The binder covers a patch of the endoribonuclease YbeY, from an Actinomycetes bacterium, where helices, strands and loops together present aromatic, sulfur-containing and charged side chains. All structures and outcomes here come from a prediction model, so real binding may differ.

Target sequence: MTIEVNNSSGQLVPSQEVTSLLTFAMSALKLNPECDLNVGFIDDDYMTELHIKWMDEPGSTDVLSFPMDMPEKPGEVVTLGDIMISPTFAAVQAKTAGHSSDHEIFILATHGLLHIIGYDHADPEEERIMFALQEKIVEEWKQAQ

Starting binder, an 88-residue minibinder: MRVVRSREEALAYLLDRAERQIRFLERRLARRPGARDRFYRRMLAFYREQRERYRRGEITEEDLRDPGMDVLILDEDGRRRFRSPYDR

The two are predicted to dock like this:
């Protein structure tokens, strides 16, 4: 398994915990543990560039995920994609939400993985399913720590 | 990290990646309408454009700076031609 976590954000980030969480999440989602996943912690200037380029929206955001491939056969090893997170933006959201910056980052990383593998929230039912699943994964991972 | 030894190997790698991305996005968009479809259509248009650039032999340093991919391009002598985006 290769979960690569890179940090060019200039902020302290919970890289080891994010690696552990995403390893747990991939197992819970029945993905081959040898699939590759990349996580980039980036500053708000670069996130703003990506947000404009890919969403045609001004300003920064908390997470963007870029799916690359999905297994076509059971057990196939692929590169699932990239998850880009702004820890500065996440810290602001966490303060507003009343929880820690690390917790926000855990939610965003899991959210990004779910999008990569095809979860979406096009309607209220899909939204409820996806958000319930990401909360469950993070809570179960924390309990298994 | 992906290590390539020449411009030709970098082009082949980038072209293969672009084609895999195009195939993936076409399949994703062919399913049911989703909240991220506008984003996927922009990605698809982007990778289709990059595929044509790569077919013409066009790459720039920016093409090799994708944040989630460490690409190291070596010249024919095995020397580094660019840095990882994480070397900034």
């Amino acid at each position: 398994m290769t979960i690569e976590v890179n940090n060019s954000s200039g902020q302290l980030v919970p890289s080891q915990e994010v690696t552990s969480l995403l390893t747990f999440a991939m197992s819970a989602l029945k993905l081959n543990p040898e699939c590759d996943l990349n996580v980039g912690f980036i500053d708000d200037d670069y996130m703003t560039e990506l947000h404009i380029k890919w969403m045609d929206e001004p300003g920064s955001t908390d997470v963007l995920s870029f799916p690359m491939d999905m297994p076509e056969k059971p057990g196939e090893v692929v590169t699932l994609g990239d998850i880009m997170i702004s820890p500065t933006f996440a810290a602001v959201q966490a303060k507003t939400a009343g929880h820690s910056s690390d917790h926000e980052i855990f939610i965003l990383a899991t959210h990004g993985l779910l999008h990569i593998i095809g979860y979406d929230h096009a309607d209220p039912e899909e939204e409820r399913i996806m958000f319930a699943l990401q909360e469950k994964i993070v809570e179960e991972w924390k309990q298994a720590q | 990290m992906r290590v390539v030894r020449s411009r030709e190997e970098a082009l082949a790698y980038l072209l293969d990646r672009a084609e895999r991305q195009i195939r993936f996005l076409e399949r994703r968009l062919a399913r049911r309408p989703g909240a991220r479809d506008r984003f996927y259509r922009r990605m698809l248009a982007f990778y289709r454009e990059q595929r044509e650039r790569y077919r013409r032999g066009e790459i720039t340093e920016e093409d090799l700076r994708d944040p989630g991919m460490d690409v190291l391009i070596l010249d024919e002598d095995g020397r580094r031609r660019f840095r990882s985006p994480y070397d900034r």

Each variant is built on the current lead, the best design so far, and compared with it. Mutations always refer to the binder.

What does R42D, in helix 2, do to the starting design?

Result: The variant scores far below it and is dropped. Binder Arg42 hydrogen-bonds to the backbone of target Lys53 and Trp54, whereas with aspartate the model finds no reliable placement for the binder. A short, negative side chain probably cannot replace a long hydrogen-bond donor here.

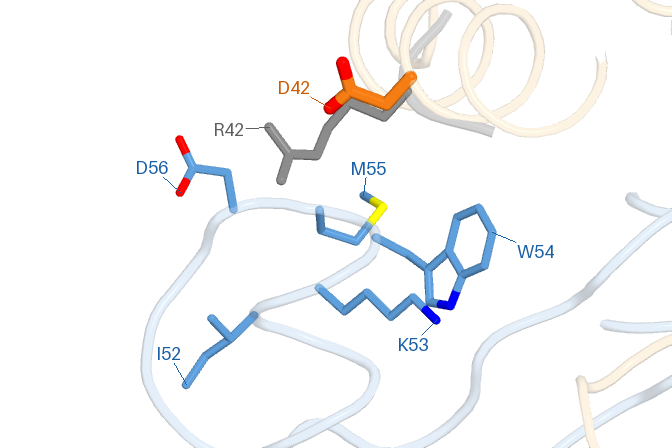
R42D beside target Lys53 and Trp54, with the old side chain gray, the new one orange and target residues blue. In every panel, a dashed line is a polar contact in that particular model; the text follows the consensus of the predictions, so the two can differ.

How does R36D, in the same helix, fare?

Result: Predicted binding is about the same, and the start remains the lead. Binder Arg36 hydrogen-bonds to target Ser65 and Asp120 and rests against His115. Aspartate instead hydrogen-bonds to His115, while sitting near the like charge of Asp120. The new bond may offset the losses.

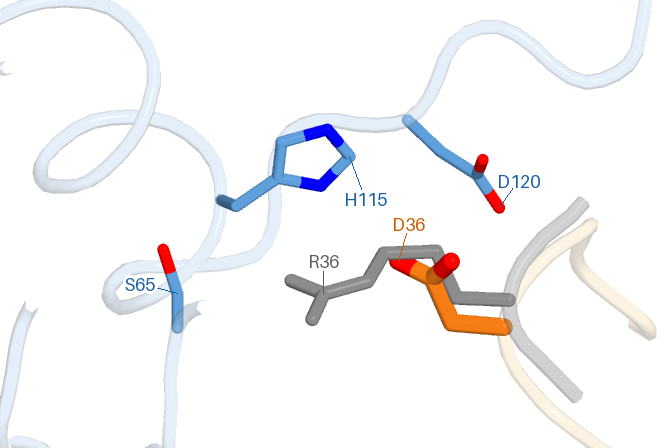
R36D with target Ser65, His115 and Asp120.

What follows from R42Y+F46W, both in helix 2?

Result: This is a poorer predicted binder and is set aside. The pair replaces Arg42, with its bonds to the target backbone, and Phe46, which lies against target Trp54. The resulting complex is too uncertain to interpret. Losing Arg42 again is a plausible cause, but the larger ring at 46 could also contribute.

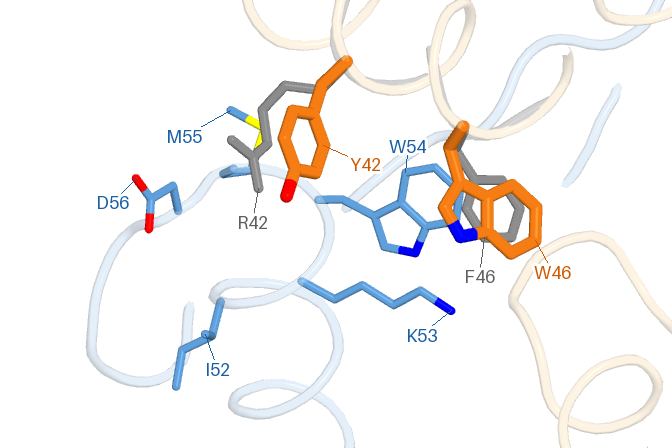
R42Y+F46W near target Lys53, Trp54 and Met55.

What happens with F24Y+F46Y, one mutation each in helices 1 and 2?

Result: The variant is superior by the score and becomes the current lead. Binder Tyr24 keeps phenylalanine's packing along target Pro67 to Met70 and adds a hydrogen bond to the Ile116 backbone. Binder Tyr46 stays on target Trp54 and now also packs against and hydrogen-bonds to Lys53. Each hydroxyl seems to add a polar contact without sacrificing the ring's fit, though neither mutation can be credited alone.

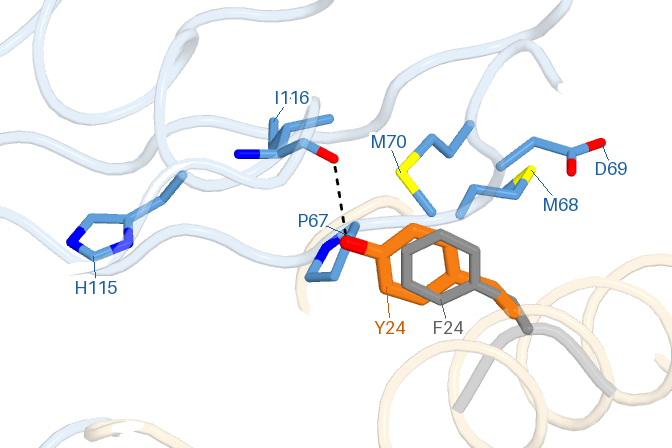
F24Y with target Pro67 to Met70, His115 and Ile116.

How does R28L, in helix 1, compare?

Result: A stronger binder is expected, so Leu28 is carried forward. Arginine here hydrogen-bonds to the backbone of target His115 and Tyr119 and touches Gly118; leucine trades these contacts for packing on target Pro67. Binder Arg36 also regains bonds to target Ser65 and Asp120. Nonpolar contact with the proline ring may be worth more than bonds that compete with water.

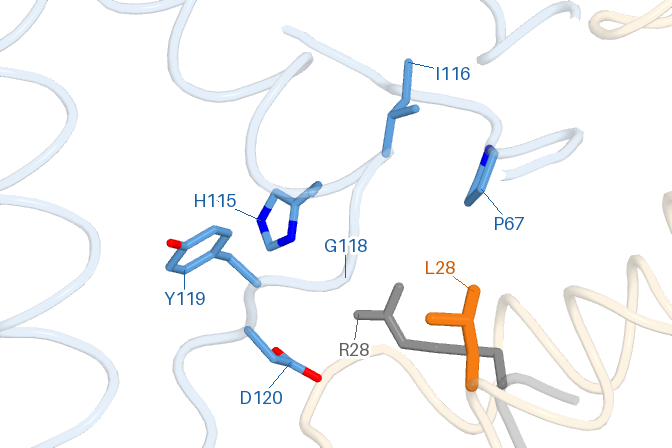
R28L among target Pro67, His115, Gly118 and Tyr119.

What is the effect of Q21R, also in helix 1?

Result: By the model, this variant is more likely to bind, and it takes over as lead. Binder Gln21 only packs against target Met68. Arginine preserves that contact, hydrogen-bonds to the backbone of target Pro67 and forms a salt bridge with Asp82. Its reach and positive charge appear to suit this acidic neighborhood.

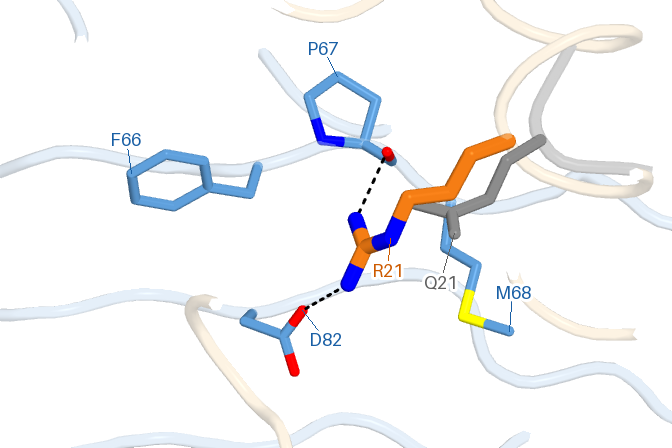
Q21R with target Pro67, Met68 and Asp82.

What does F39L do in helix 2?

Result: It scores below the current lead, so phenylalanine stays. The binder's ring touches target Trp54, Met55 and Phe66, while leucine misses Phe66. Both side chains are hydrophobic, which suggests that size or aromatic shape matters here.

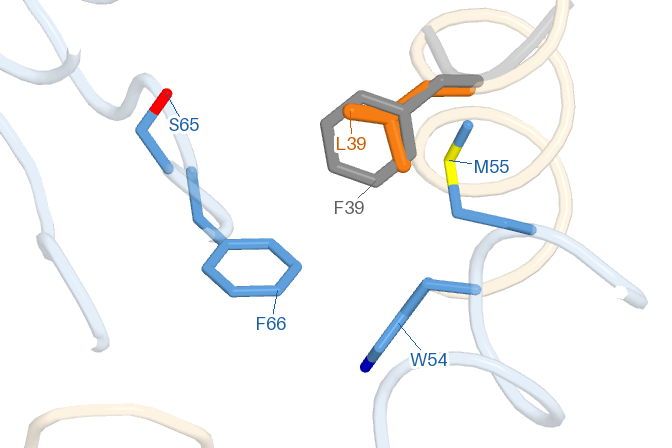
F39L against target Trp54, Met55 and Phe66.

And Y47L, further along that helix?

Result: The variant is inferior by the score and is not kept. Binder Tyr47 lies against target Trp54, but leucine finds no lasting contact, and the binder's Arg21 loses its salt bridge to target Asp82. The aromatic ring may help seat the helix.

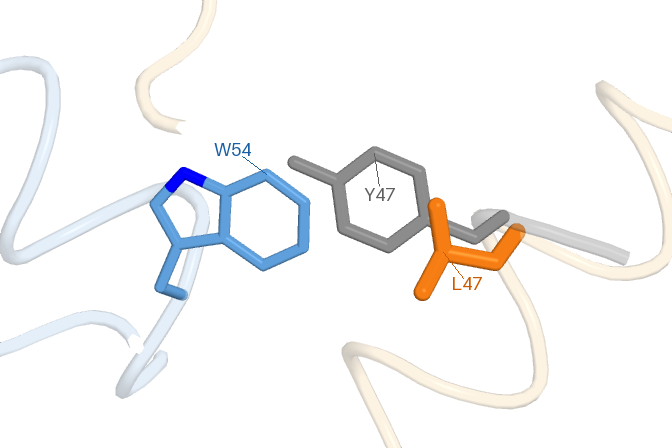
Y47L near target Trp54.

How does the loop mutation D70N turn out?

Result: The variant scores level with the lead, which stands. Binder Asp70 sits near the like charge of target Glu4; asparagine removes that pairing and hydrogen-bonds to target Asn38. Binder Tyr47 also slips off target Trp54, so either the changes cancel or the repulsion costs little.

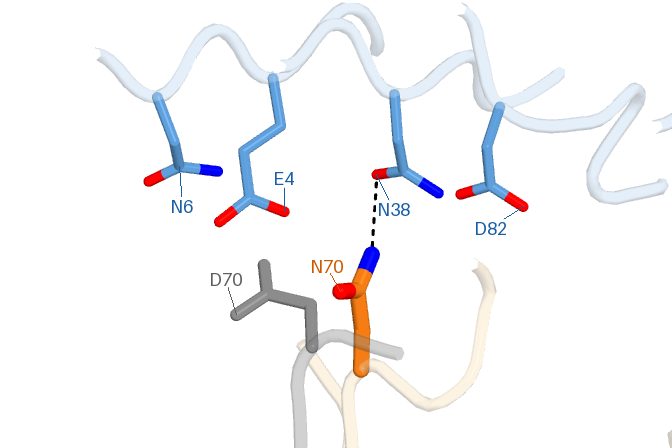
D70N with target Glu4, Asn6 and Asn38.

What about G34Q, in the loop between helices 1 and 2?

Result: It is expected to be a weaker binder, and glycine is retained. Gly34 only grazes target Asp120 and Ala122, and glutamine makes no stable contact. Nearby, binder Leu28, Arg31 and Arg32 lose their respective contacts with target Pro67, Gly118 and Glu126. Glycine may allow a backbone turn that positions these neighbors.

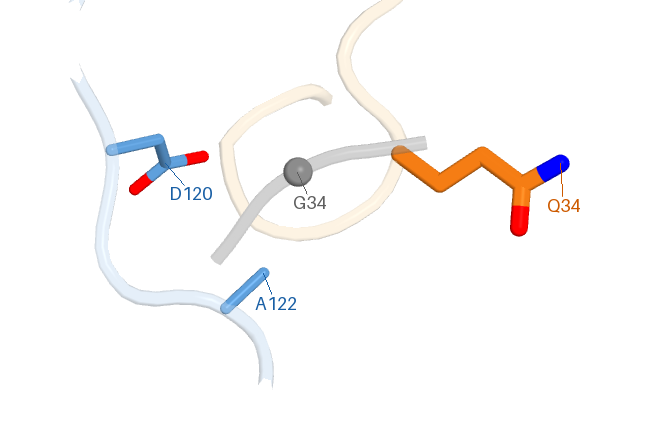
G34Q near target Asp120 and Ala122.

What comes of P67K, in the loop after helix 3?

Result: The model finds it about as likely to bind, so the lead is unchanged. The binder's proline packs against target Trp54 and Phe66. Lysine keeps Phe66 and exchanges Trp54 for a salt bridge with Asp82, apparently an even trade.

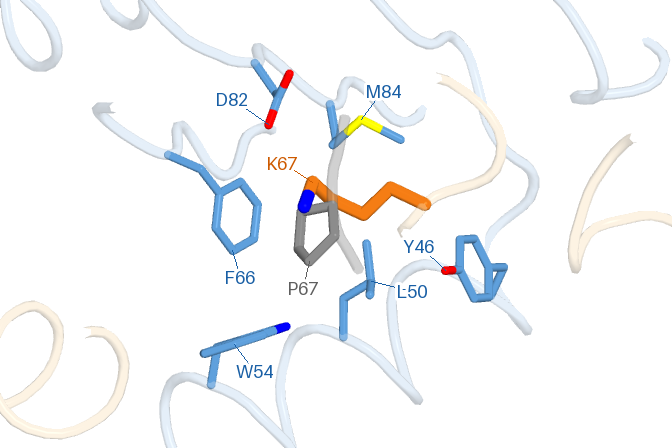
P67K with target Trp54, Phe66 and Asp82.

How does D70Y perform?

Result: It is neither superior nor inferior by the score and is not adopted. Tyrosine removes the negative charge near target Glu4 and rests on target Asn6. With acid, amide and aromatic side chains all scoring alike, binder position 70 looks permissive.

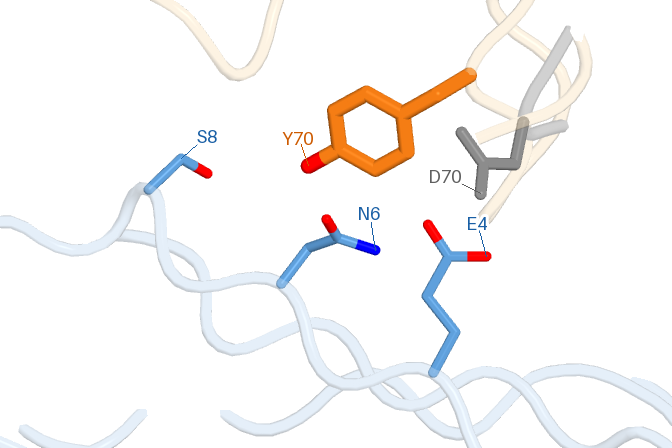
D70Y beside target Glu4, Asn6 and Ser8.

What does R20V+R65Y, in helices 1 and 3, produce?

Result: It is a comparable predicted binder, leaving the lead in place. Binder Val20 packs on target Asp69, where arginine makes a salt bridge. Binder Tyr65 only brushes target Tyr46, giving up arginine's backbone hydrogen bond to it and a salt bridge with Glu49. Neither bridge seems essential, although the mutations could mask each other's effects.

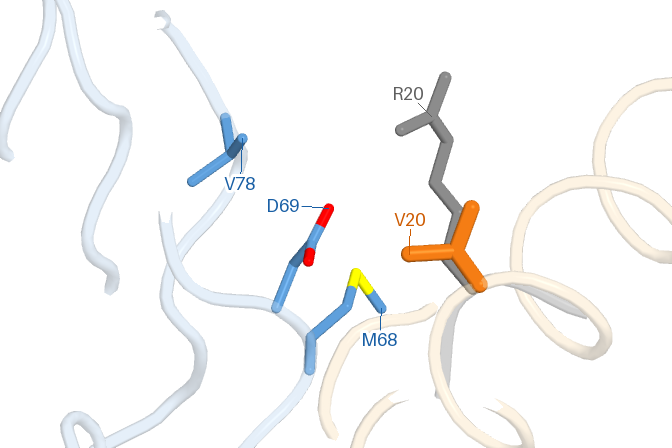
R20V with target Met68, Asp69 and Val78.

What happens with R17F+R38K, in helices 1 and 2?

Result: Expected binding hardly changes, and both arginines stay. Binder Phe17 packs against target Met68 just as arginine does. Binder Lys38 keeps the positive charge but loses the salt bridge to target Asp56, a contact that seems dispensable, at least in this combination.

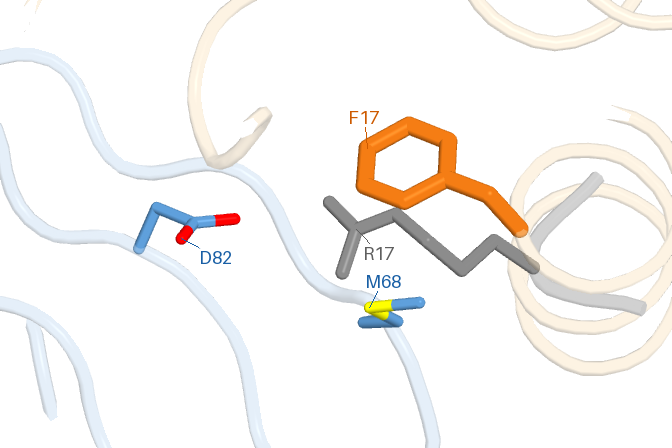
R17F near target Met68 and Asp82.

How does A35V fare, just before helix 2?

Result: It scores about the same as the lead and is not carried forward. Like alanine, valine hydrogen-bonds to target Asp120 through its own backbone, and it adds packing on His121. The extra bulk seems tolerated without being rewarded.

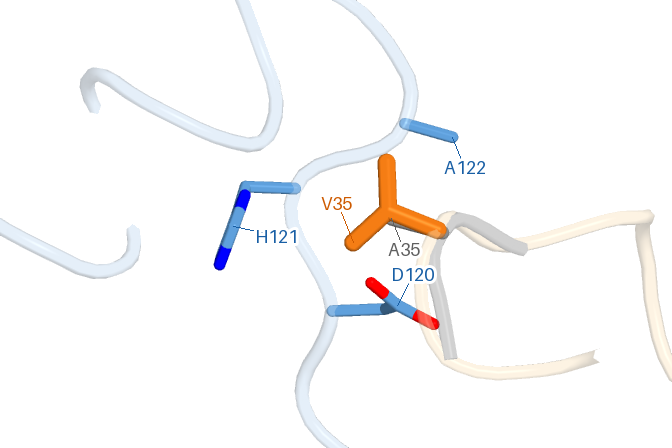
A35V with target Asp120, His121 and Ala122.

What is the effect of G68R, in the loop after helix 3?

Result: This variant is less likely to bind, by the model, and is discarded. Binder Gly68 lies lightly against target Asn38, Asp82 and Met84. Arginine packs on target Trp54 and Met68 but approaches the positive Lys53, while binder Arg21 loses its bond to the backbone of target Pro67. Crowding and repulsion may both contribute.

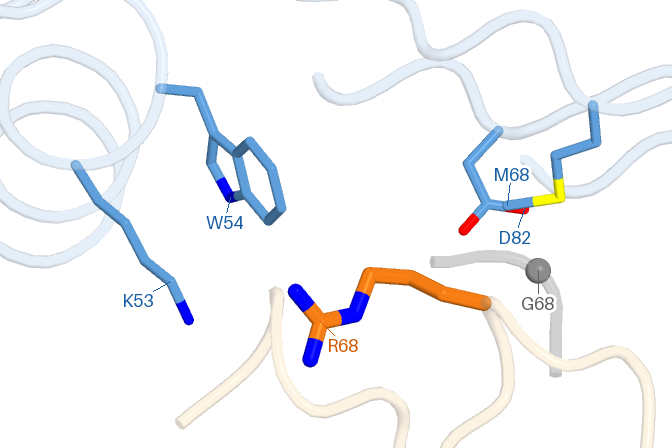
G68R with target Lys53, Trp54, Met68 and Asp82, the old binder overlaid on the new pose.

What does V4L do in the binder's first strand?

Result: The variant is a better predicted binder and becomes the current lead. Neither valine nor leucine holds any steady contact with the target. Elsewhere, binder Arg21 gains a backbone-to-backbone hydrogen bond with target Met68, and binder Arg65 loses its bond to target Tyr46. The contacts do not clearly explain the gain, which may be indirect.

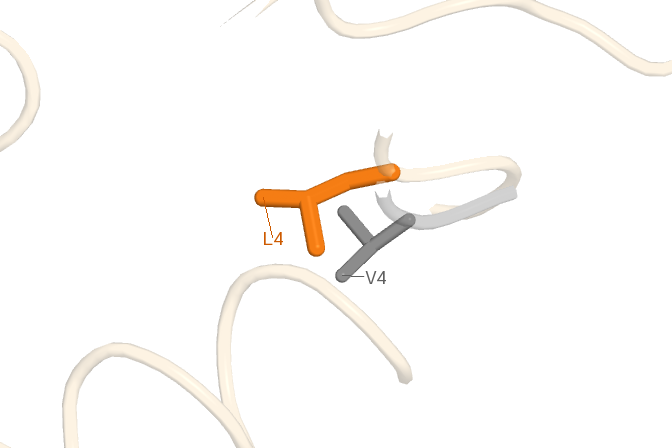
V4L, with no target residue close enough to be drawn.

How does F39L behave with Leu4 in place?

Result: It again scores below the current lead, and Phe39 remains. Leucine keeps contact with target Trp54 and Met55 but not Phe66. The same loss in two backgrounds supports the inference that the ring is needed to span all three.

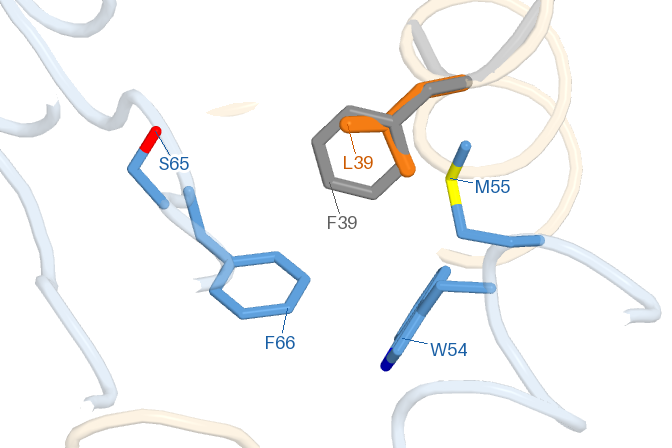
F39L in the Leu4 background, with target Trp54, Met55 and Phe66.

The best design overall carries V4L+Q21R+F24Y+R28L+F46Y. It scores far above the start, and its interface is predicted with confidence.

Final binder: MRVLRSREEALAYLLDRAERRIRYLERLLARRPGARDRFYRRMLAYYREQRERYRRGEITEEDLRDPGMDVLILDEDGRRRFRSPYDR

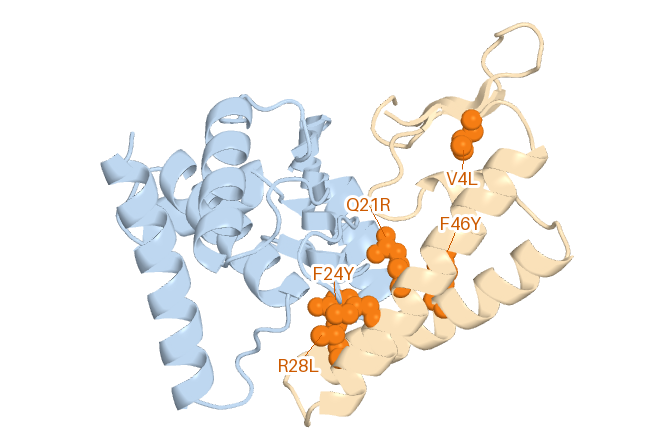
The final complex, with the target pale blue, the binder pale orange and side chains that differ from the start as orange spheres.

The predictions favor a binder that covers two neighboring features of the target. Around target Trp54, Met55 and Phe66, they favor aromatic rings from helix 2: phenylalanine at 39 and tyrosine at 47, with Met43 packed alongside and Arg42 bonding to the target backbone. Along the target loop from Pro67 to Met70, they favor nonpolar leucine at binder position 28 and an arginine at 21 that reaches target Asp82. Tyrosines at binder positions 24 and 46, favored as a pair, add hydrogen bonds to this packing. Leucine at 4 is preferred for reasons that remain unclear.

The model disfavors aspartate at binder position 42, the R42Y+F46W pair, leucine at 39 or 47, and replacing Gly34 with glutamine or Gly68 with arginine. Binder positions 35, 36, 67 and 70 tolerate the mutations tried, as do 17, 20, 38 and 65 in their pairs, so an added contact or salt bridge does not by itself promise stronger predicted binding.